# Substitutions in a minibinder against a *Mariniphaga* protein

The target was a dinitrogenase iron-molybdenum cofactor biosynthesis domain-containing protein from *Mariniphaga* sp.

Target sequence: MKKIAIPVIEGKLSQYFGQCSHYLIYEIEGDEIVKTELEIPVSYDLSEIPEWAAKQGITDIITYKIDQQIISKFINNKINLFIGVPFDTPQNLIDDYLNGRLISDEKIIKEITELVK

Starting binder: PSPIARGRRRQYLLIMRILAEKLGEEYEEMVEEVEEMVEEIEDDDEEEEVLQKYFLIIFNAFIALNQ

Folding the sequences together gives this model.
């Protein structure tokens, strides 16, 4: 079973993780969406979101940009991140996920993972 | 493997390759070995555990280097 959270603002994917009005959460069994939930952010402190997501049973986050420190917390909670996906509706993004078409953007990953001195 | 599992495999390997290039030859060889291992795994959950394990190793090595 997979449970995917998408941070949404104005009906589309948020451009920066944490800057959203809500999360849409899709529960998937096999290849079907079996439940959709809307959750208001539980904290304005982004460092608290990865643990909340783990407690919710979230397995995947679909987002555009996100701080490396927050990425680390998601990864330590065994939550997969799709990073730098197109700015699209949640429905189109979840359809891409279900069909294995969703992939992180290589340029954005390289930008986020540039070595800092 | 399911479409979801194939997409997750592709995504993990892409990020691991990007990080391994920054870390050096030892980690690039590790990613190649992971890719070979997952090609032989039929169970989606077992494949995911392998991907997550090596992704965490590589990511933590990158974080240590980046500091």
């Amino acid at each position: 079973m997979k449970k995917i959270a998408i941070p949404v603002i104005e009906g589309k994917l948020s451009q920066y993780f944490g800057q959203c009005s809500h999360y849409l959460i899709y529960e998937i069994e096999g290849d079907e969406i079996v439940k959709t939930e809307l959750e208001i952010p539980v904290s304005y402190d982004l460092s608290e979101i990865p643990e909340w997501a783990a407690k919710q049973g979230i397995t995947d986050i679909i987002t555009y940009k996100i701080d490396q420190q927050i990425i680390s917390k998601f990864i330590n909670n065994k939550i997969n991140l799709f990073i730098g996906v197109p700015f699209d509706t949640p429905q189109n993004l979840i359809d891409d996920y279900l069909n294995g078409r969703l992939i992180s953007d290589e340029k954005i990953i390289k930008e986020i993972t540039e070595l800092v001195k | 493997p399911s479409p979801i599992a194939r997409g997750r495999r592709r995504q993990y390997l892409l990020i691991m390759r990007i990080l391994a290039e920054k870390l050096g030859e030892e980690y690039e060889e590790m990613v190649e070995e992971v890719e070979e291992m997952v090609e032989e795994i039929e169970d989606d959950d077992e494949e995911e555990e392998v991907l997550q394990k090596y992704f965490l190793i590589i990511f933590n090595a990158f974080i240590a280097l980046n500091q």

All structures and changes in binding described here were computed, not measured.

## 1. I4V/Q11L/K22E/F55Y

Predicted recognition of the target was far poorer in this mutant than in the starting design, which remained the working design. No reliable complex emerged, leaving the cause uncertain. In binder helix 1, Gln11 had hydrogen-bonded to target Asn80, Leu81 and Ser104, which a leucine side chain cannot do.

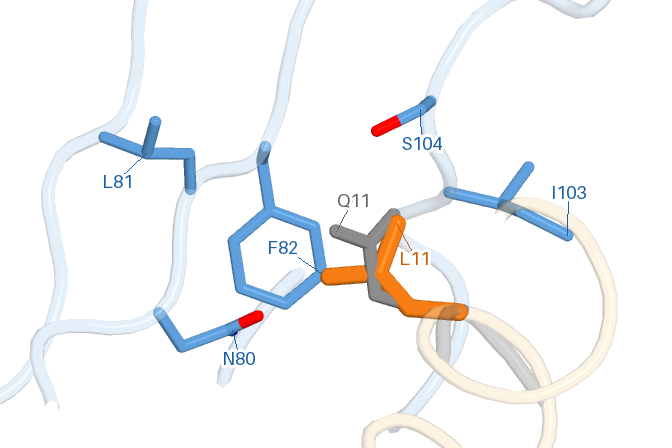
Q11L, overlaid on the earlier pose near target Asn80, Leu81 and Ser104, with the old side chain gray, the new one orange and target residues blue. Each close-up shows one of several predicted models, with close polar atoms joined by dashes; a bond that most other predictions lack is treated as absent in the text.

## 2. I4V/F62H

The complex was predicted to form about as readily, so the working design stayed. Binder Val4 still rested against target Tyr97 and Leu98. In helix 3, His62 kept phenylalanine's contacts with target Thr113 and Leu115 and hydrogen-bonded to Gln68, while binder Asn66 lost its bond to that glutamine, perhaps an even exchange.

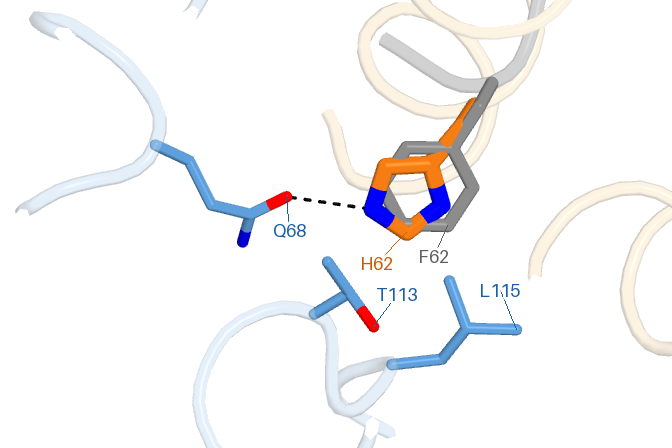
F62H with target Gln68, Thr113 and Leu115.

## 3. I4S/F55Q/F62W/L65R

These substitutions left predicted binding essentially unchanged and were not kept. Binder Ser4 added hydrogen bonding to target Asp31, and Trp62 lay against target Gln68 and Thr113. These contacts may have offset Gln55 only grazing target Ile75, against which phenylalanine had rested. Binder Arg65 found no lasting partner.

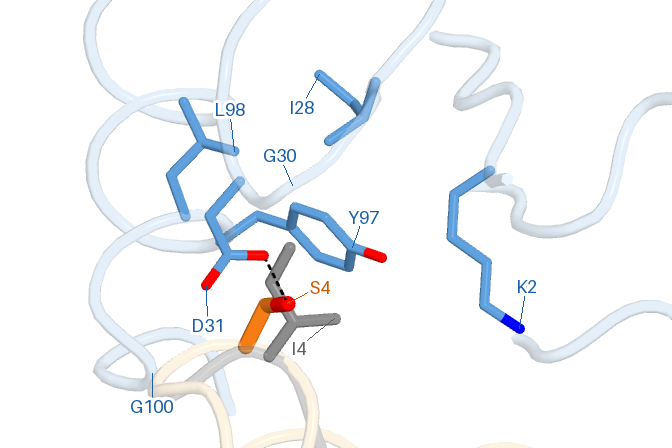
I4S with target Asp31, Tyr97 and Leu98.

## 4. G7N/E48K

This mutant was classed as affinity-neutral in the prediction and set aside. Binder Asn7 reached target Phe82 and hydrogen-bonded to the backbone of Tyr97, Arg101 and Leu102, where glycine had made little contact. Reversing the charge at binder position 48 broke the salt bridge to target Lys2, possibly cancelling a gain.

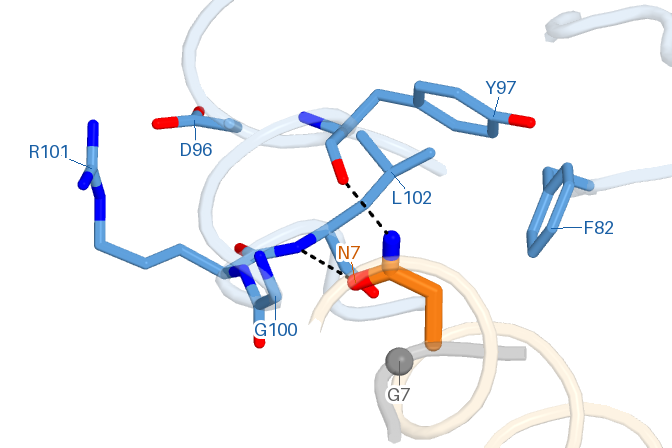
G7N with target Phe82, Tyr97, Arg101 and Leu102.

## 5. L14V/I18T/K22Q/F59M

Predicted binding went down sharply, and the mutant was dropped. The smaller binder residues Val14 and Thr18 both lost target Glu106, and Met59 lost phenylalanine's contacts with target Ile71 and Ile75. New hydrogen bonds from binder Gln22 to target Thr113 and Leu115 apparently could not make up for the thinner packing.

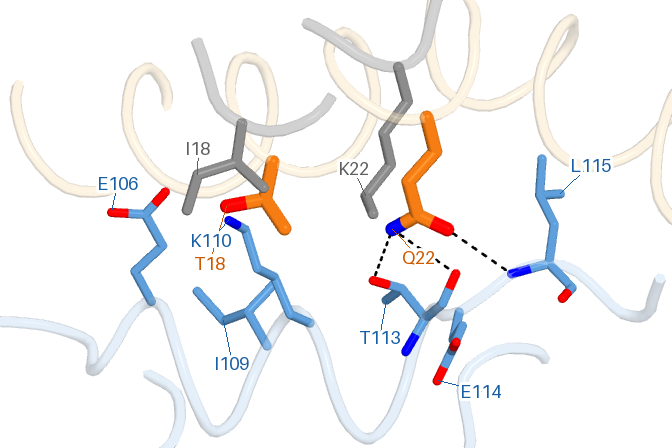
I18T and K22Q with target Glu106, Ile109, Lys110, Thr113 and Leu115.

## 6. R8W/K22R/F55Y/L56F

The computed verdict was weaker binding, so the working design stood. Binder Trp8 gave up arginine's salt bridge to target Asp60, and neither it nor Phe56 held a steady contact. Tyr55 shifted from target Ile75 toward the backbone of Lys78 and Asn80, while Arg22 stayed at Thr113. No single cause could be isolated.

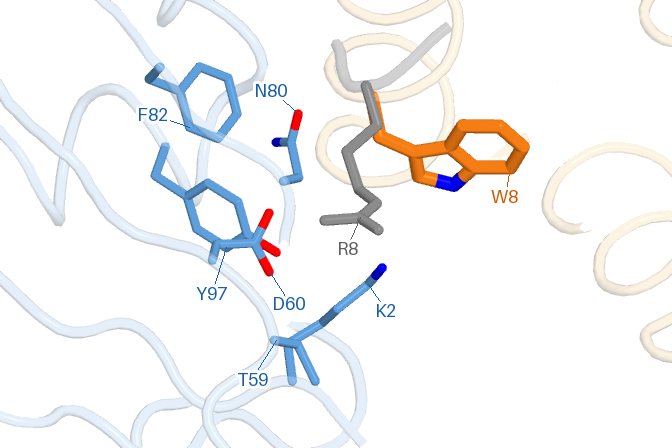
R8W with target Lys2, Asp60 and Asn80.

## 7. I4R/Q52R/F55Y/F62L

Predicted recognition was far poorer, and the mutant was discarded. Binder Arg4 gained a salt bridge to target Asp31, but Arg52 lost glutamine's hydrogen bond to the Lys78 backbone and brought like charges together. Binder Leu62 touched only target Thr113, and Tyr55 stayed against Ile75. The contacts did not clearly explain so large a drop.

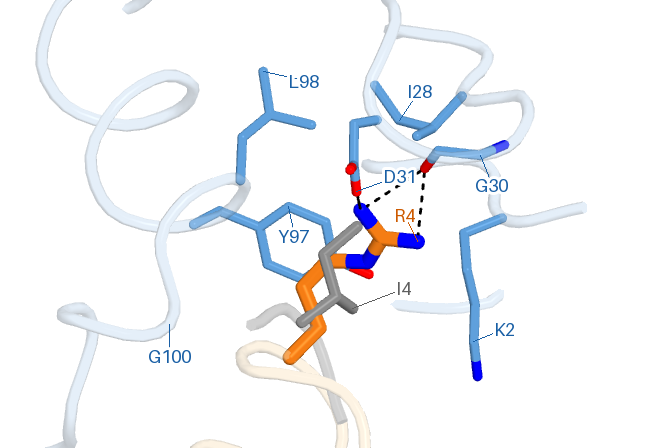
I4R with target Gly30, Asp31, Tyr97 and Leu98.

## 8. G7A

The complex was predicted to form more readily, and this mutant became the working design. Binder Ala7 settled against target Gly100, which glycine had only brushed, and binder Tyr12 gained contacts with target Ile75 and Asn80. Alanine favors helices, so it may have steadied helix 1 while filling a small gap.

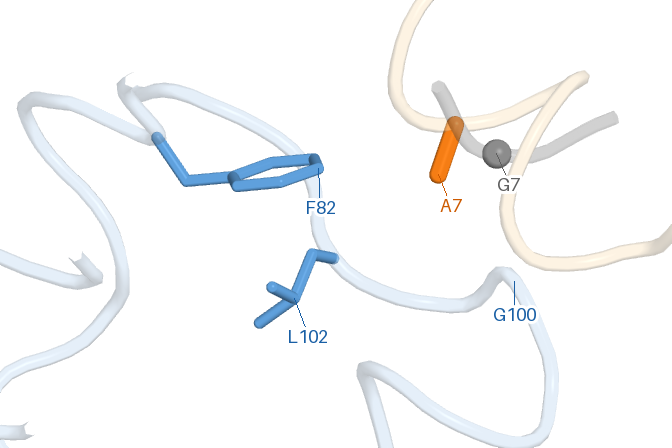
G7A with target Phe82, Gly100 and Leu102.

## 9. I4V/E48D/L56D/N66D

These substitutions made a much poorer predicted binder and were rejected. Binder Val4 kept its contacts, but the shorter Asp48 lost the salt bridge to target Lys2 and the hydrogen bond to Asn80. Binder Asp66 lost its bond to target Gln68. Asp56 put a charge against the target's hydrophobic Ile75, probably an added cost.

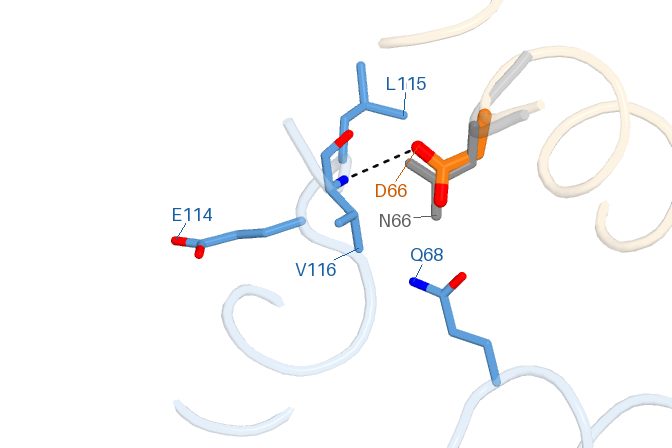
N66D with target Gln68, Leu115 and Val116.

## 10. A7L/Y12S/Q52M/I63T

This mutant was predicted to be affinity-reducing and was not adopted. Binder Leu7 reached additional target residues, including Phe82 and Tyr97. However, Ser12 lost tyrosine's hold on target Ile75 and Asn80, Met52 lost the hydrogen bond to Asn80, and Thr63 let go of Gln68. These losses plausibly outweighed the added packing.

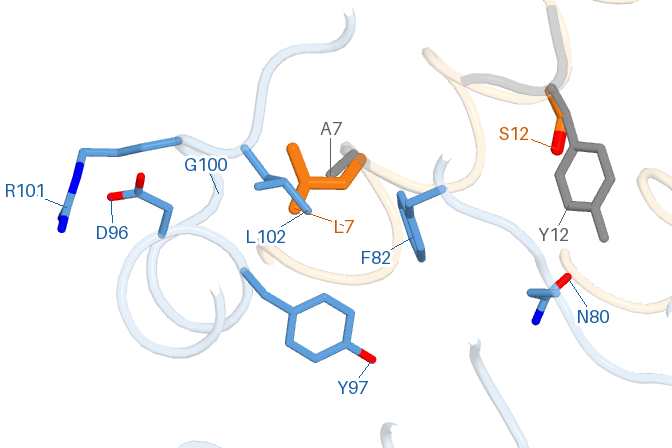
A7L and Y12S with target Asn80, Phe82, Tyr97 and Gly100.

## 11. L14D/F55W

Predicted binding fell steeply, leaving the working design in place. Binder Trp55 touched target Ile71 and Ile75 just as phenylalanine had. Asp14 lost leucine's contact with target Glu106, making repulsion between the acids a likely cause, although a cost from the larger ring could not be excluded.

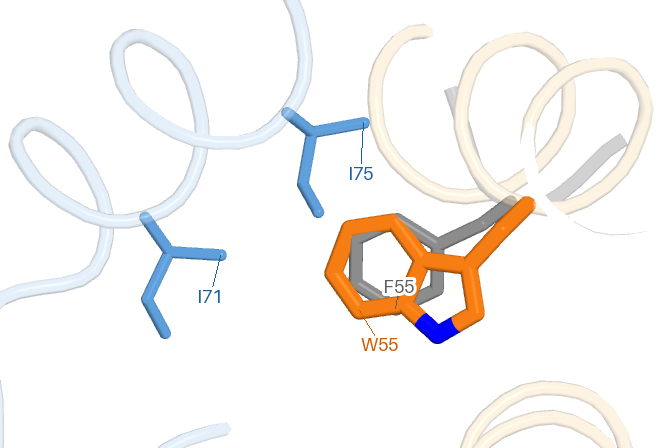
F55W with target Ile71 and Ile75.

## 12. P3Y/R10W/Q52V/F62S

The prediction called binding greatly weakened, and nothing was carried forward. Binder Tyr3 traded contact with target Asn99 for a hydrogen bond to the Leu98 backbone. Trp10 lost arginine's bonds to the backbone of target Gly100 and Leu102, and Val52 lost the bond to Asn80. Ser62 seemed too small to reach target Thr113 and Leu115.

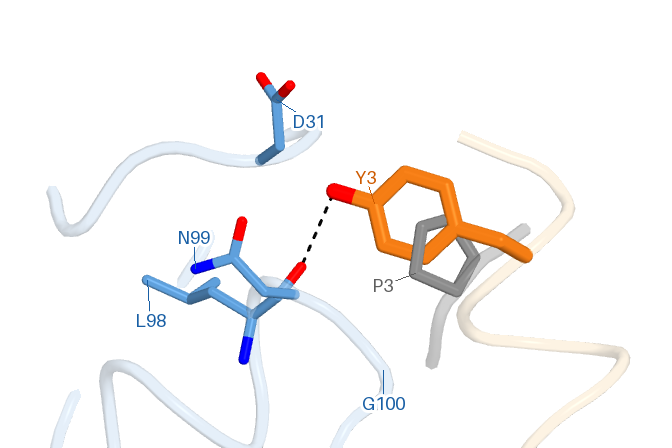
P3Y with target Leu98 and Asn99.

## 13. A7L

Predicted recognition roughly equalled that of the working design, which kept its alanine. Binder Leu7 added contacts with target Phe82, Tyr97 and Leu102, but Arg10 lost its hydrogen bonds to the target backbone nearby, suggesting a trade. This also pointed to the other substitutions as the source of the decline in mutant 10.

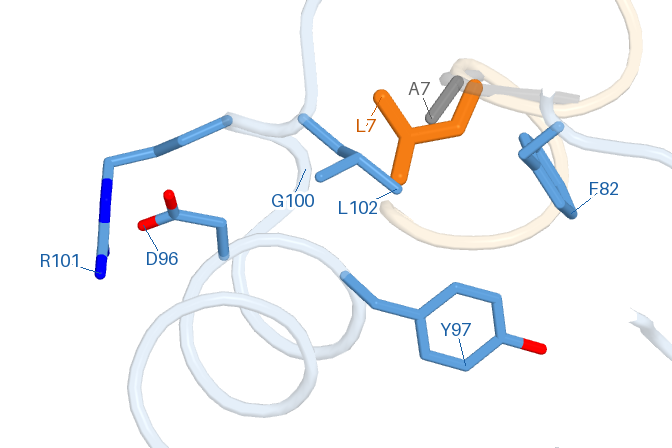
A7L with target Phe82, Tyr97, Gly100 and Leu102.

## 14. F55K

The complex was predicted to form far less readily, so phenylalanine stayed. Binder Lys55 abandoned target Ile71 and Ile75 and hydrogen-bonded to Asn80, which binder Glu48 then released. Since glutamine had been tolerated here in mutant 3, the positive charge and disturbed neighbors may have mattered beyond the loss of the ring.

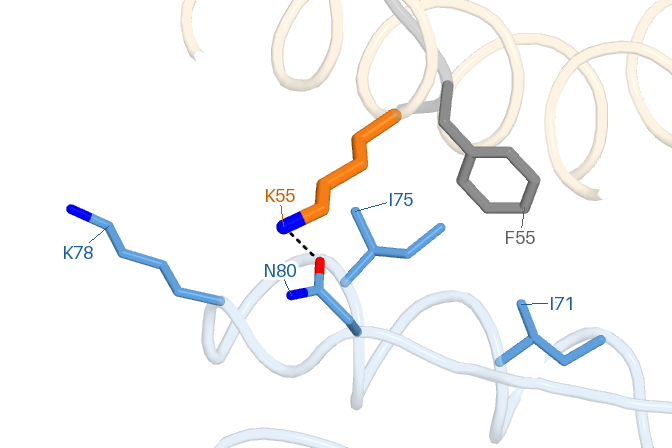
F55K with target Ile71, Ile75 and Asn80.

## 15. L56T/F62L

This pair made a better predicted binder and became the working design. Binder Thr56 kept target Ile75 but lost Asn76, while Leu62 kept Thr113 and Leu115 but lost Gln68. Binder Phe59 gained contact with target Ile75, and Asn66 bonded to the Glu114 backbone, so the smaller side chains may have let helix 3 seat better.

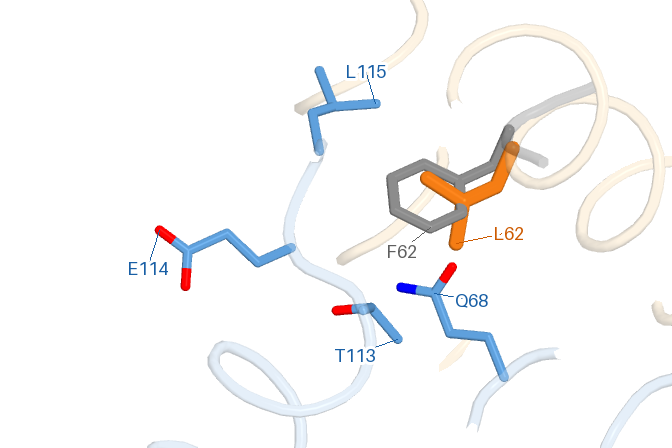
F62L with target Gln68, Thr113, Glu114 and Leu115.

## 16. T56L

This reversal was predicted to be affinity-neutral, and threonine stayed. Binder Leu56 regained target Asn76, and binder Tyr12 replaced Phe59 against target Ile75. The result suggested that F62L had supplied the preceding gain, even though it had also appeared, in different company, in mutant 7.

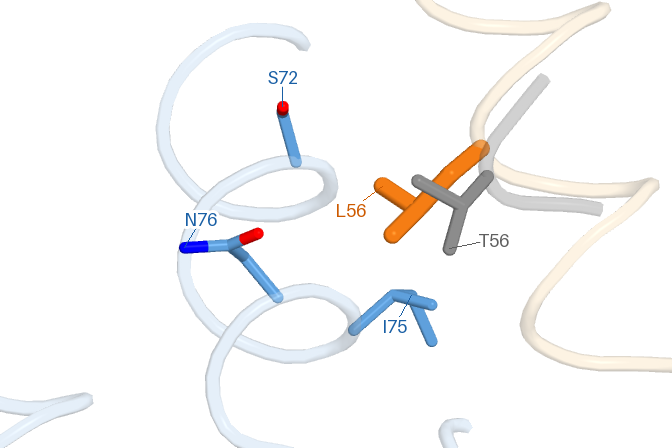
T56L with target Ser72, Ile75 and Asn76.

## 17. L14F/A20G/T56L/F59L

Predicted binding went up, and this mutant became the working design. Binder Phe14 extended leucine's contact with target Glu106 to Ser104 and Ile109. The smaller Leu59 kept target Ile71 and Ser72 but released Gln68 and Ile75, while Leu56 spanned Ser72, Ile75 and Asn76. Binder position 20 made no lasting contact as either residue. Broader coverage by Phe14 and repacking of helix 3 were plausible causes, but neither was isolated.

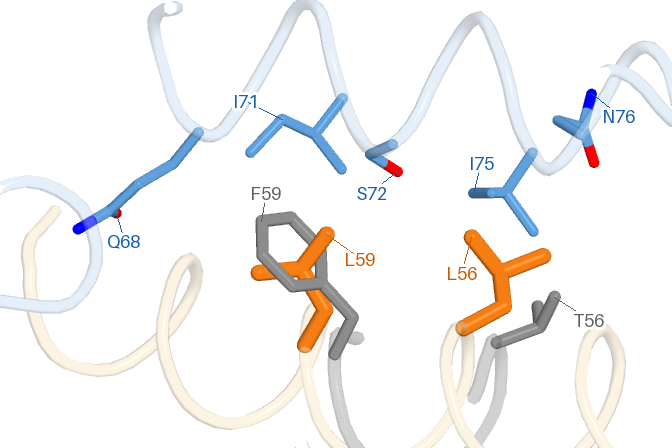
F59L and T56L with target Ile71, Ser72, Ile75 and Asn76.

## The final design

Mutant 17 was the best overall. It differed from the start by G7A/L14F/A20G/F59L/F62L and was predicted to bind far better, with a confidently modelled interface.

Final binder: PSPIARARRRQYLFIMRILGEKLGEEYEEMVEEVEEMVEEIEDDDEEEEVLQKYFLIILNALIALNQ

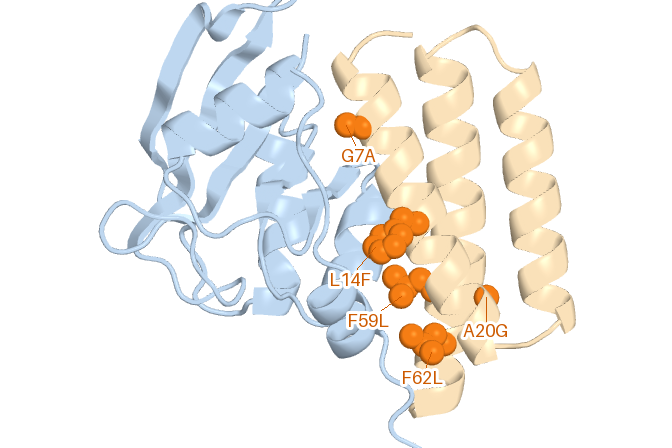
The final complex, with the target pale blue, the binder pale orange and side chains that differ from the start as orange spheres.

## What the target wants from a binder

In helix 1, the predictions favored alanine at position 7 against target Gly100, with no further benefit from leucine. The best design placed a large hydrophobic residue at 14, beside Ile15 and Ile18, over target Ile109. It retained Arg10 and Gln11 for hydrogen bonds to the target backbone, and Tyr12 for target Ile75 and Asn80.

In helix 3, they favored Phe55 with leucines at 56 and 59 over target Ile71, Ser72 and Ile75, though threonine also served at 56. Leucine at 62 suited target Thr113 and Leu115. Polar anchors flanked this hydrophobic stretch: binder Glu48 and Gln52 at target Lys2 and Asn80, and binder Asn66 at target Gln68.

The clearest substitution to avoid was lysine at 55. Aspartate at 14 or 56, tyrosine at 55 and serine at 12 or 62 appeared only in mutants with weaker predicted binding, but always alongside other changes, so those warnings were less certain.